A nanobody against a bacterial dihydroorotate dehydrogenase: side chains at the interface

The target is dihydroorotate dehydrogenase from Pseudomonadota, an enzyme of pyrimidine synthesis; the sequence used here may be only one domain of it. The binder is a nanobody, a single antibody domain that grips mainly through three loops, CDR1 to CDR3. The effects on binding described here are inferred by computation, as are the structures; none has been observed in an experiment. Residues are numbered sequentially along each chain, not by an antibody scheme.

Target sequence: MSYIYHIADQNAWEKAQEFGFYLGNERDQKDGFIHMSLPSQVKATALKYYADALHLVLLKMKESRLTDHLKWEPNAKGVIFPHYYKKLEIGDIDAALPFSSQTFDYETL

Starting nanobody, the first reference: QVQLVESGGALVQPGGSLRLSCAASGFTVSDFAMRWYRQAPGKEREWVAGMYFSAVSTSYEDSVKGRFTISRDDARNTVYLQMNSLKPEDTAVYYCNVNSPYGYWGQGTQVTVSS

Computed backbone of the complex, before any changes:
Amino acid sequence: MSYIYHIADQNAWEKAQEFGFYLGNERDQKDGFIHMSLPSQVKATALKYYADALHLVLLKMKESRLTDHLKWEPNAKGVIFPHYYKKLEIGDIDAALPFSSQTFDYETL
Amino acid sequence: QVQLVESGGALVQPGGSLRLSCAASGFTVSDFAMRWYRQAPGKEREWVAGMYFSAVSTSYEDSVKGRFTISRDDARNTVYLQMNSLKPEDTAVYYCNVNSPYGYWGQGTQVTVSS
């Protein structure tokens, strides 16, 4: 069973619970897809984009549920990340974990 | 089957207005980012406007900002491009695109801005 993750702003996650679907962070909206991370990519992503951020949530999804709309694409350094091109329904999110880039136990991933 | 059908292209005079339509089938337009592109003769296809999952999350190429508006009608599963203050340099074939892993395009609709 394979999981993929997304580090969400708390406000974006709260709005998703009101509306029934998740729109992503500002960067996701600019790029036109939701940036996701393999378990092994979560720490580096958190430190690159969210090192000083407060009030984050780590969203956990089963990869198999999202496969039809994932594309595996390189970043500027050639590292391959999953990008989810469809609107993410609340029912496709298996867990929402409290998250801090500095204190989260990445070994649990 | 995914299908995108553009319509509404016409010959108009400079300063005129047109509204293009992109009727979609095989998917729900509000589930994906939707985009308009255009291609002038002898030039590469260029991005014009985009709309994210939320209809208020829109973006535009600099040369069309303030003149063009992307919108959608979810009940009709249709995306629009309202084009105002048209200029000769807006002459192109306009294409609708769904931003998906495989990318789908319509056949295009011709807009010609000429005296």
């Amino acid at each position: 069973m394979s999981y993929i993750y997304h580090i969400a702003d708390q406000n974006a996650w709260e709005k998703a619970q009101e509306f029934g679907f998740y729109l992503g962070n500002e960067r996701d909206q600019k790029d036109g897809f939701i940036h996701m991370s393999l378990p092994s990519q979560v720490k580096a992503t958190a430190l690159k984009y969210y090192a000083d951020a407060l009030h984050l949530v780590l969203l956990k999804m089963k990869e198999s549920r999202l496969t039809d709309h994932l594309k595996w694409e390189p970043n500027a350094k050639g590292v391959i990340f999953p990008h989810y091109y469809k609107k993410l329904e609340i029912g496709d999110i298996d867990a929402a974990l409290p998250f801090s880039s500095q204190t989260f136990d990445y070994e649990t991933l | 089957q995914v299908q995108l059908v553009e319509s509404g292209g016409a010959l108009v005079q400079p300063g005129g207005s047109l509204r293009l339509s992109c009727a979609a089938s095989g998917f729900t337009v509000s589930d994906f980012a939707m985009r308009w592109y255009r291609q002038a003769p002898g030039k590469e296809r260029e991005w014009v406007a985009g709309m994210y999952f939320s209809a208020v999350s829109t973006s535009y190429e600099d040369s069309v900002k303030g003149r063009f508006t992307i919108s959608r009608d979810d009940a009709r599963n249709t995306v629009y491009l309202q084009m105002n203050s048209l200029k000769p340099e807006d002459t192109a074939v306009y294409y609708c695109n769904v931003n998906s892993p495989y990318g789908y395009w319509g056949q295009g609709t011709q807009v010609t801005v000429s005296s």

The site on the target is mostly loop. One stretch runs from F21 to I34 and includes a short helical part with D28, Q29 and D31; the other parts are D68 to K71 and Y85 to E89. It mixes exposed aromatic and aliphatic groups with lysines and acids. In the starting model, the binder's CDR1 places D31 beside the target's K86 and K87, and F32 against H69, Y85 and K86. In CDR2, Y52 and F53 cover the region around L23. In CDR3, N99 and P101 meet G32, Y85, H69 and K71.

1. The Y52V variant of this binder is predicted to be a far weaker binder than the reference. In CDR2, Y52 packs against the target's L23, D28, Q29 and G32, and its side chain hydrogen-bonds to the backbone of L23. Valine is smaller and cannot make that hydrogen bond, which probably matters, although the model offers no reliable placement for V52. The reference stays.

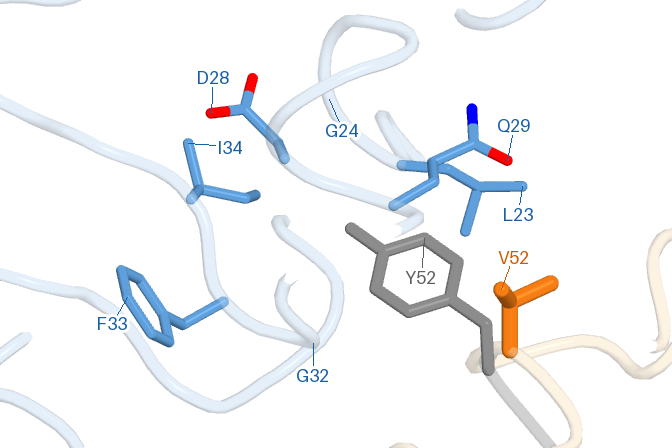
Close-up of Y52V, with the old side chain in gray, the new one in orange and target residues including L23, D28, Q29 and G32 in blue. Dashes in these pictures mark polar contacts in a single prediction; the text follows the consensus of the predictions, so the two can differ.

2. The P101I variant's predicted binding to the target parallels the reference. This CDR3 proline packs on the target's H69, K71 and Y85. Isoleucine keeps all three contacts and adds L70, while the binder's F53 loses its contact with Y85. One nonpolar side chain seems to substitute for another here, with no net gain. The reference is unchanged.

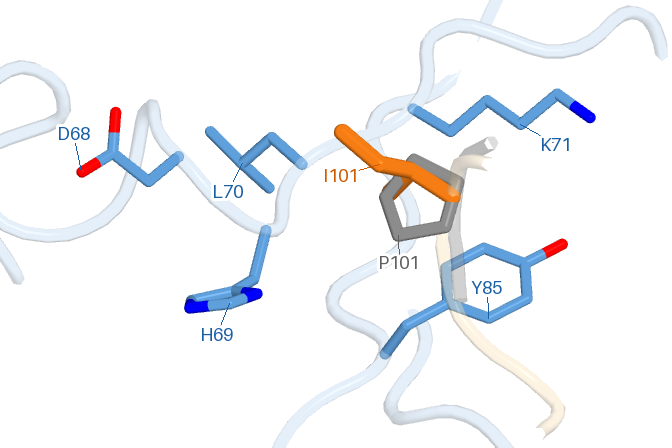
Close-up of P101I with the target's H69, L70, K71 and Y85.

3. With N99A, the binder is predicted to hold the target less firmly than the reference does. The side chain of N99, in CDR3, hydrogen-bonds to the backbone of the target's G32 and packs on Y85. Alanine still touches Y85, and the binder's A33 gains a contact with G32, but the hydrogen bond is gone. Its loss is the likely reason for the decline. N99 is kept.

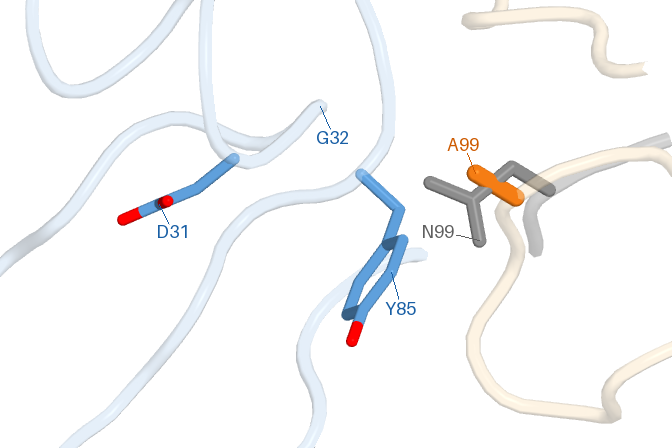
Close-up of N99A with the target's D31, G32 and Y85.

4. Next is S30Y, in CDR1. This design is predicted to bind much more weakly than the reference. S30 sits at the margin of the interface, making only slight contact with the target's K87. Tyrosine is far larger, and the model no longer places the binder dependably; its bulk may be hard to accommodate, though there are no new contacts to confirm it. Serine remains.

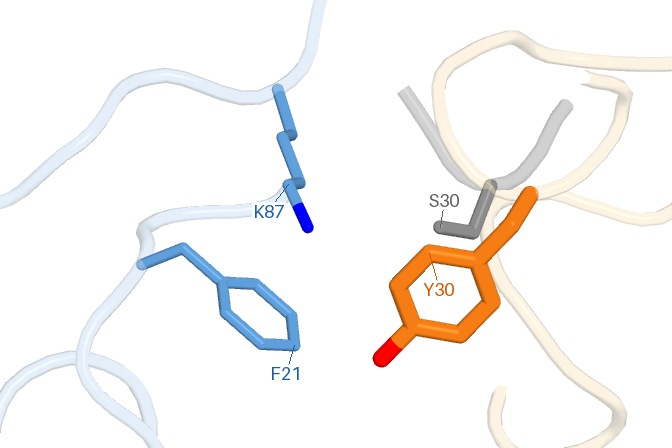
Close-up of S30Y with the target's F21 and K87.

5. The F32V variant of this binder is predicted to be much weaker than the reference. F32, in CDR1, lays an aromatic ring against the target's H69, Y85 and K86. Valine is nonpolar too, but smaller and without a ring, so it probably covers less of this surface. The complex is not modelled with confidence, and F32 is retained.

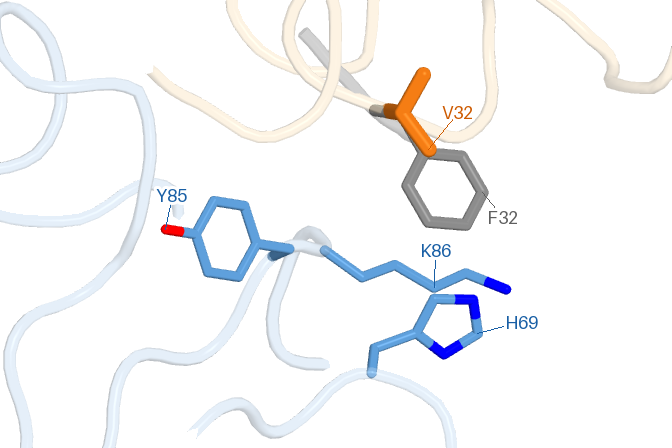
Close-up of F32V with the target's H69, Y85 and K86.

6. The F53W variant's predicted binding to the target outperforms the reference. In CDR2, F53 packs on the target's L23, I34, Y85, K86 and K87. Tryptophan keeps I34 and both lysines, gives up L23 and Y85, and gains F21 along with a side-chain hydrogen bond to the backbone of Y22. A larger aromatic that can also hydrogen-bond plausibly explains the improvement. W53 is carried forward in the new reference.

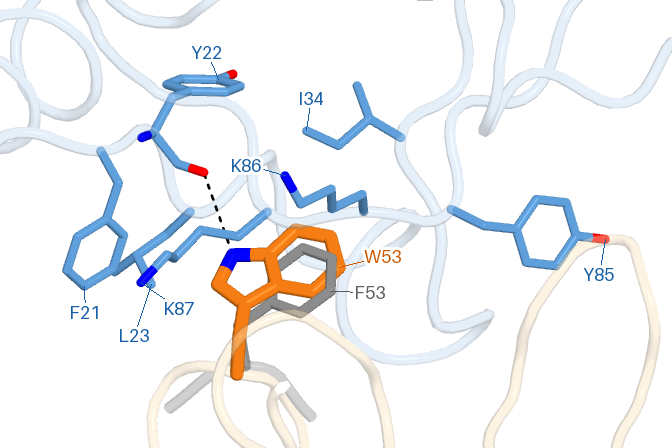
Close-up of F53W with target residues including F21, Y22, I34, K86 and K87.

7. With S54W, the binder is predicted to hold the target far less firmly than the reference does. S54 neighbors W53 in CDR2 and only grazes the target's L23. Replacing this small residue with the largest side chain leaves the model without a trustworthy arrangement, perhaps because there is too little room. The reference keeps S54.

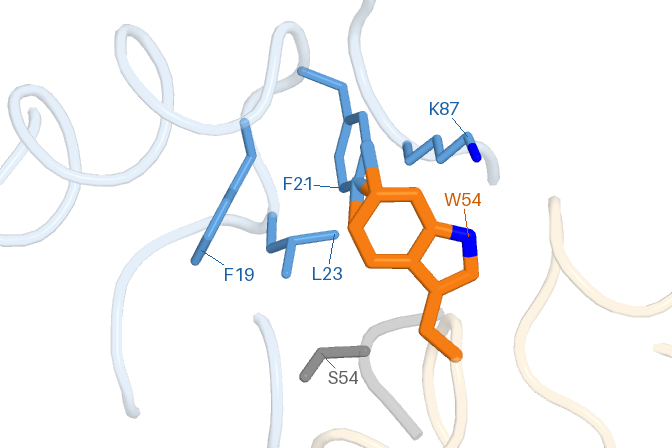
Close-up of S54W with the target's F19, F21, L23 and K87.

8. Now D31Y, in CDR1. This design is predicted to bind far more weakly than the reference. D31 forms a salt bridge with the target's K87, shares a backbone-to-backbone hydrogen bond with it, and packs on K86, despite lying close to the like-charged E89. Tyrosine removes the negative charge, and with it the salt bridge, which probably outweighs any relief near E89. No dependable pose emerges, and D31 stays.

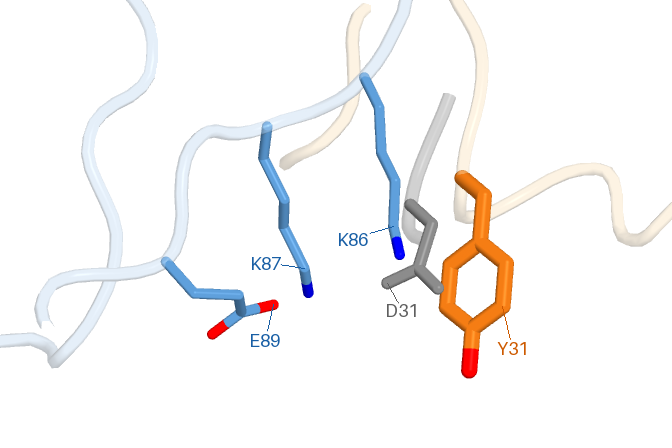
Close-up of D31Y with the target's K86, K87 and E89.

9. The P101N variant of this binder is predicted to be weaker than the reference. Asparagine keeps the contacts proline makes with the target's H69, K71 and Y85, and its side chain adds hydrogen bonds to the backbone of D68 and L70. On contacts alone it should look better. One possible reason it does not is the cost of burying a polar group where proline is nonpolar. The reference keeps P101.

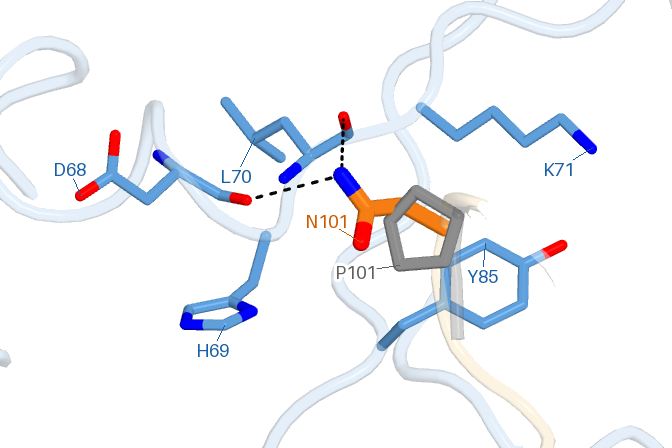
Close-up of P101N with the target's D68, H69, L70, K71 and Y85.

10. The S54I variant's predicted binding to the target falls far short of the reference. The serine it replaces makes only marginal contact with the target's L23, so a nonpolar side chain there might be expected to add contact. Instead the predicted complex loses its definition. As with tryptophan at this position, extra bulk is a reasonable suspect. S54 is kept.

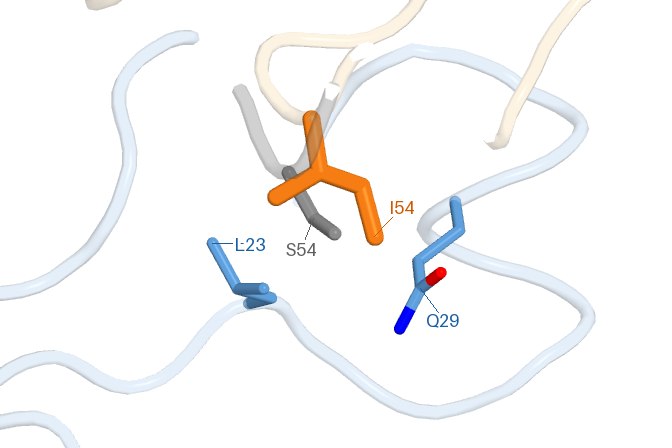
Close-up of S54I with the target's L23 and Q29.

11. With F32I, the binder is predicted to hold the target much less firmly than the reference does. Isoleucine has more nonpolar bulk than valine but still lacks the ring that F32 sets against the target's H69, Y85 and K86. The interface is again not modelled reliably, which suggests that greasiness without aromaticity is not enough. F32 remains.

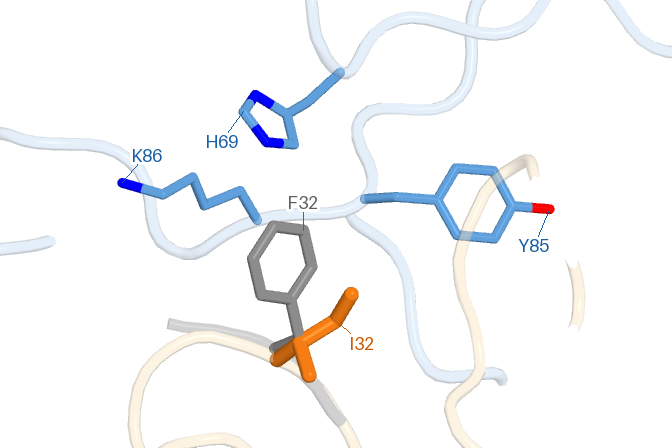
Close-up of F32I with the target's H69, Y85 and K86.

12. Then F32T, at the same CDR1 position. This design is predicted to bind far more weakly than the reference. Threonine is small and partly polar, and it offers the target's H69, Y85 and K86 neither a ring nor much nonpolar surface. That probably accounts for the loss, though the model gives no firm placement from which to read contacts. The reference is unchanged.

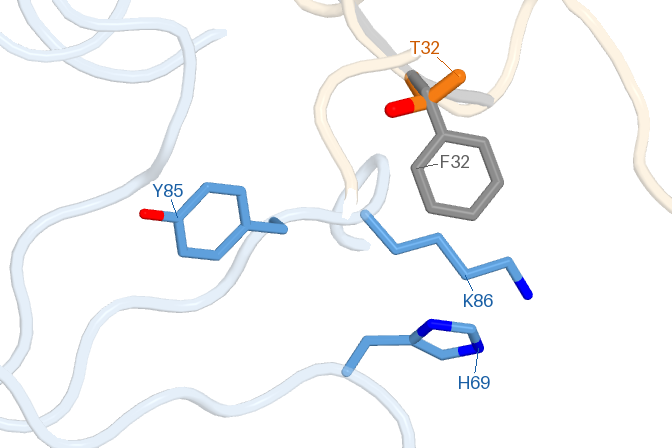
Close-up of F32T, with the variant laid onto the earlier design's pose, and the target's H69, Y85 and K86.

13. The Y52R variant of this binder is predicted to be far weaker than the reference. Arginine is long and positively charged, and the target's D28 is nearby, so an attraction is conceivable. Yet the prediction gives no settled interface. Charge and length apparently do not replace the tyrosine ring that packs around L23 and Q29. Y52 stays.

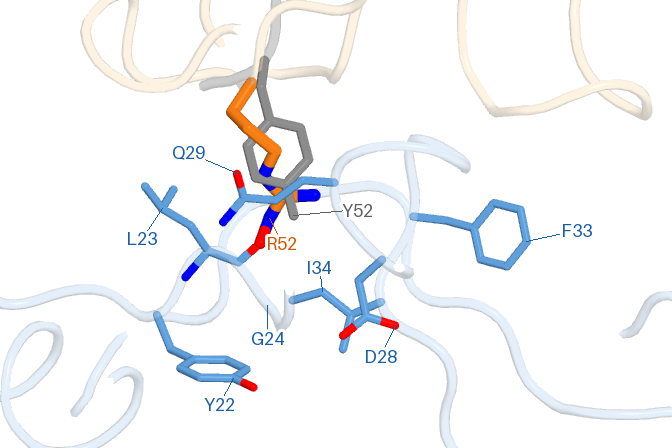
Close-up of Y52R with target residues including L23, D28, Q29 and I34.

14. The S100Y variant's predicted binding to the target is far below that of the reference. S100 lies in CDR3 between N99 and P101, and just brushes the target's Y85. Tyrosine could in principle stack there, but no convincing pose results. A large side chain may disturb its two contacting neighbors, though the model cannot show this. The serine is retained.

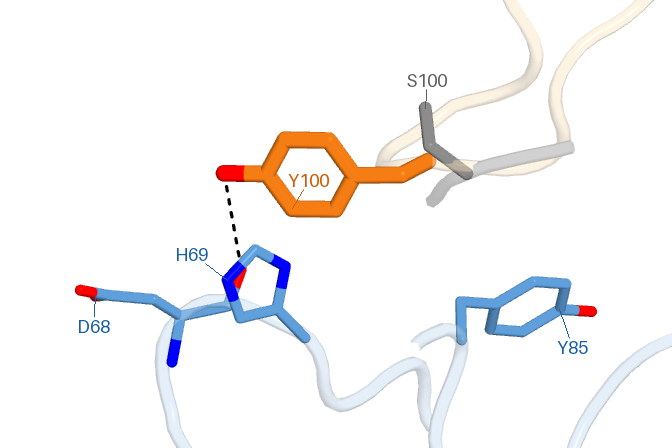
Close-up of S100Y with the target's D68, H69 and Y85.

15. With Y52H, the binder is predicted to hold the target far less firmly than the reference does. Histidine is aromatic and can hydrogen-bond, so it is closer to tyrosine than valine or arginine is. It is also smaller, and may not fill the space against the target's L23, Q29 and G32. The pose is once more uncertain, and Y52 is kept.

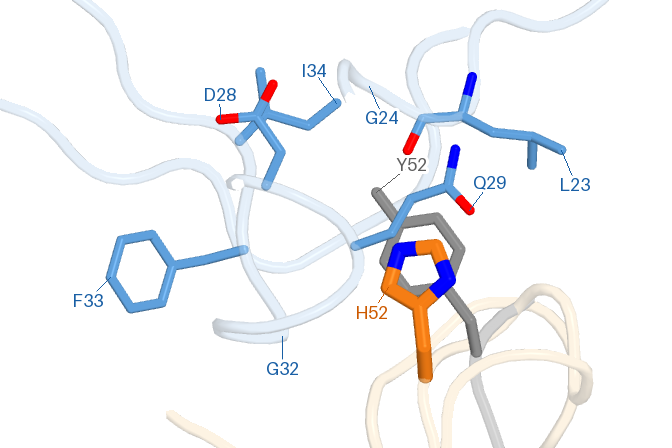
Close-up of Y52H with target residues including L23, D28, Q29 and G32.

16. Next, N99G, in CDR3. This design is predicted to bind much more weakly than the reference. Glycine has no side chain to hydrogen-bond to the backbone of the target's G32 or to pack on Y85. It also makes the loop more flexible, which may add to the loss. The model does not settle on a binding arrangement, and N99 stays.

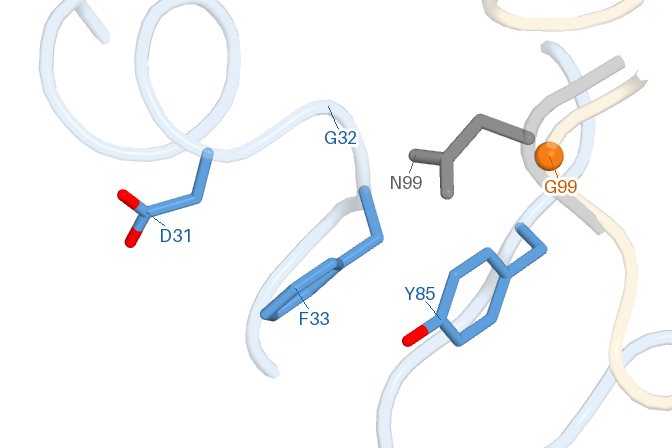
Close-up of N99G with the target's D31, G32, F33 and Y85.

17. The S57L variant of this binder is predicted to be stronger than the reference. S57, toward the end of CDR2, hydrogen-bonds to the target's Q29. Leucine gives up that bond and packs on both L23 and Q29 instead. Covering nonpolar L23 probably more than repays the lost hydrogen bond. L57 joins W53 in the new reference.

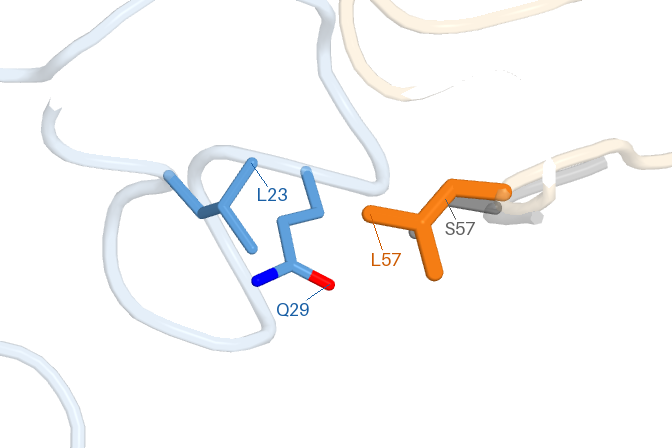
Close-up of S57L with the target's L23 and Q29.

18. The N99P variant's predicted binding to the target is much poorer than the reference's. Proline still packs on the target's Y85 but cannot make the side-chain hydrogen bond to the backbone of G32. Alanine showed the same loss with a smaller penalty, so the missing bond may not be the whole story; proline's rigidity could contribute, but the contacts do not settle it. The reference keeps N99.

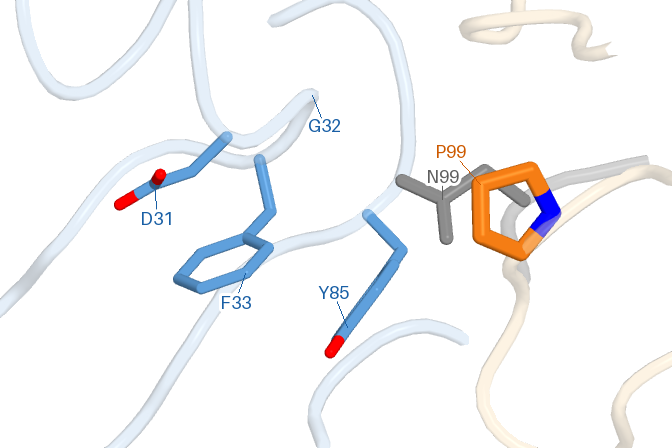
Close-up of N99P with the target's D31, G32, F33 and Y85.

The best design overall is therefore the starting nanobody with F53W/S57L, predicted to bind far more strongly than the start.

Final nanobody: QVQLVESGGALVQPGGSLRLSCAASGFTVSDFAMRWYRQAPGKEREWVAGMYWSAVLTSYEDSVKGRFTISRDDARNTVYLQMNSLKPEDTAVYYCNVNSPYGYWGQGTQVTVSS

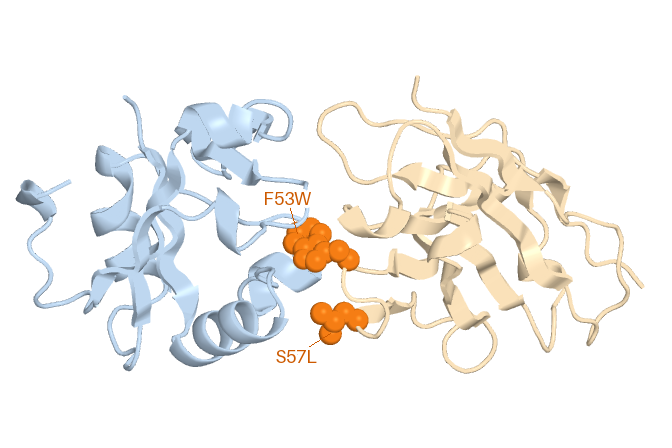
The whole final complex, with the target in pale blue, the binder in pale orange and the side chains that differ from the start as orange spheres.

What this target wants, as far as the predictions go, is a nanobody whose three loops each supply a specific kind of side chain. In CDR1, they favor an acid at 31 to pair with the target's K87, and phenylalanine at 32 against H69, Y85 and K86; valine, isoleucine and threonine all fail there. In CDR2, they favor tyrosine at 52, where neither a smaller ring nor a positive charge serves, and tryptophan at 53, which reaches F21 and the backbone of Y22. Leucine at 57 suits the nonpolar surface of L23. In CDR3, asparagine at 99 is preferred for its hydrogen bond to the backbone of G32, and a nonpolar residue at 101, where proline and isoleucine are about equal and asparagine is worse despite extra hydrogen bonds.

The predictions also advise against large side chains at 30, 54 and 100, where serine barely meets the target. Added bulk helps at 53 and 57, so the lesson concerns position rather than size alone. Many of the weaker variants have no reliable modelled pose, so the reasons given for them remain tentative.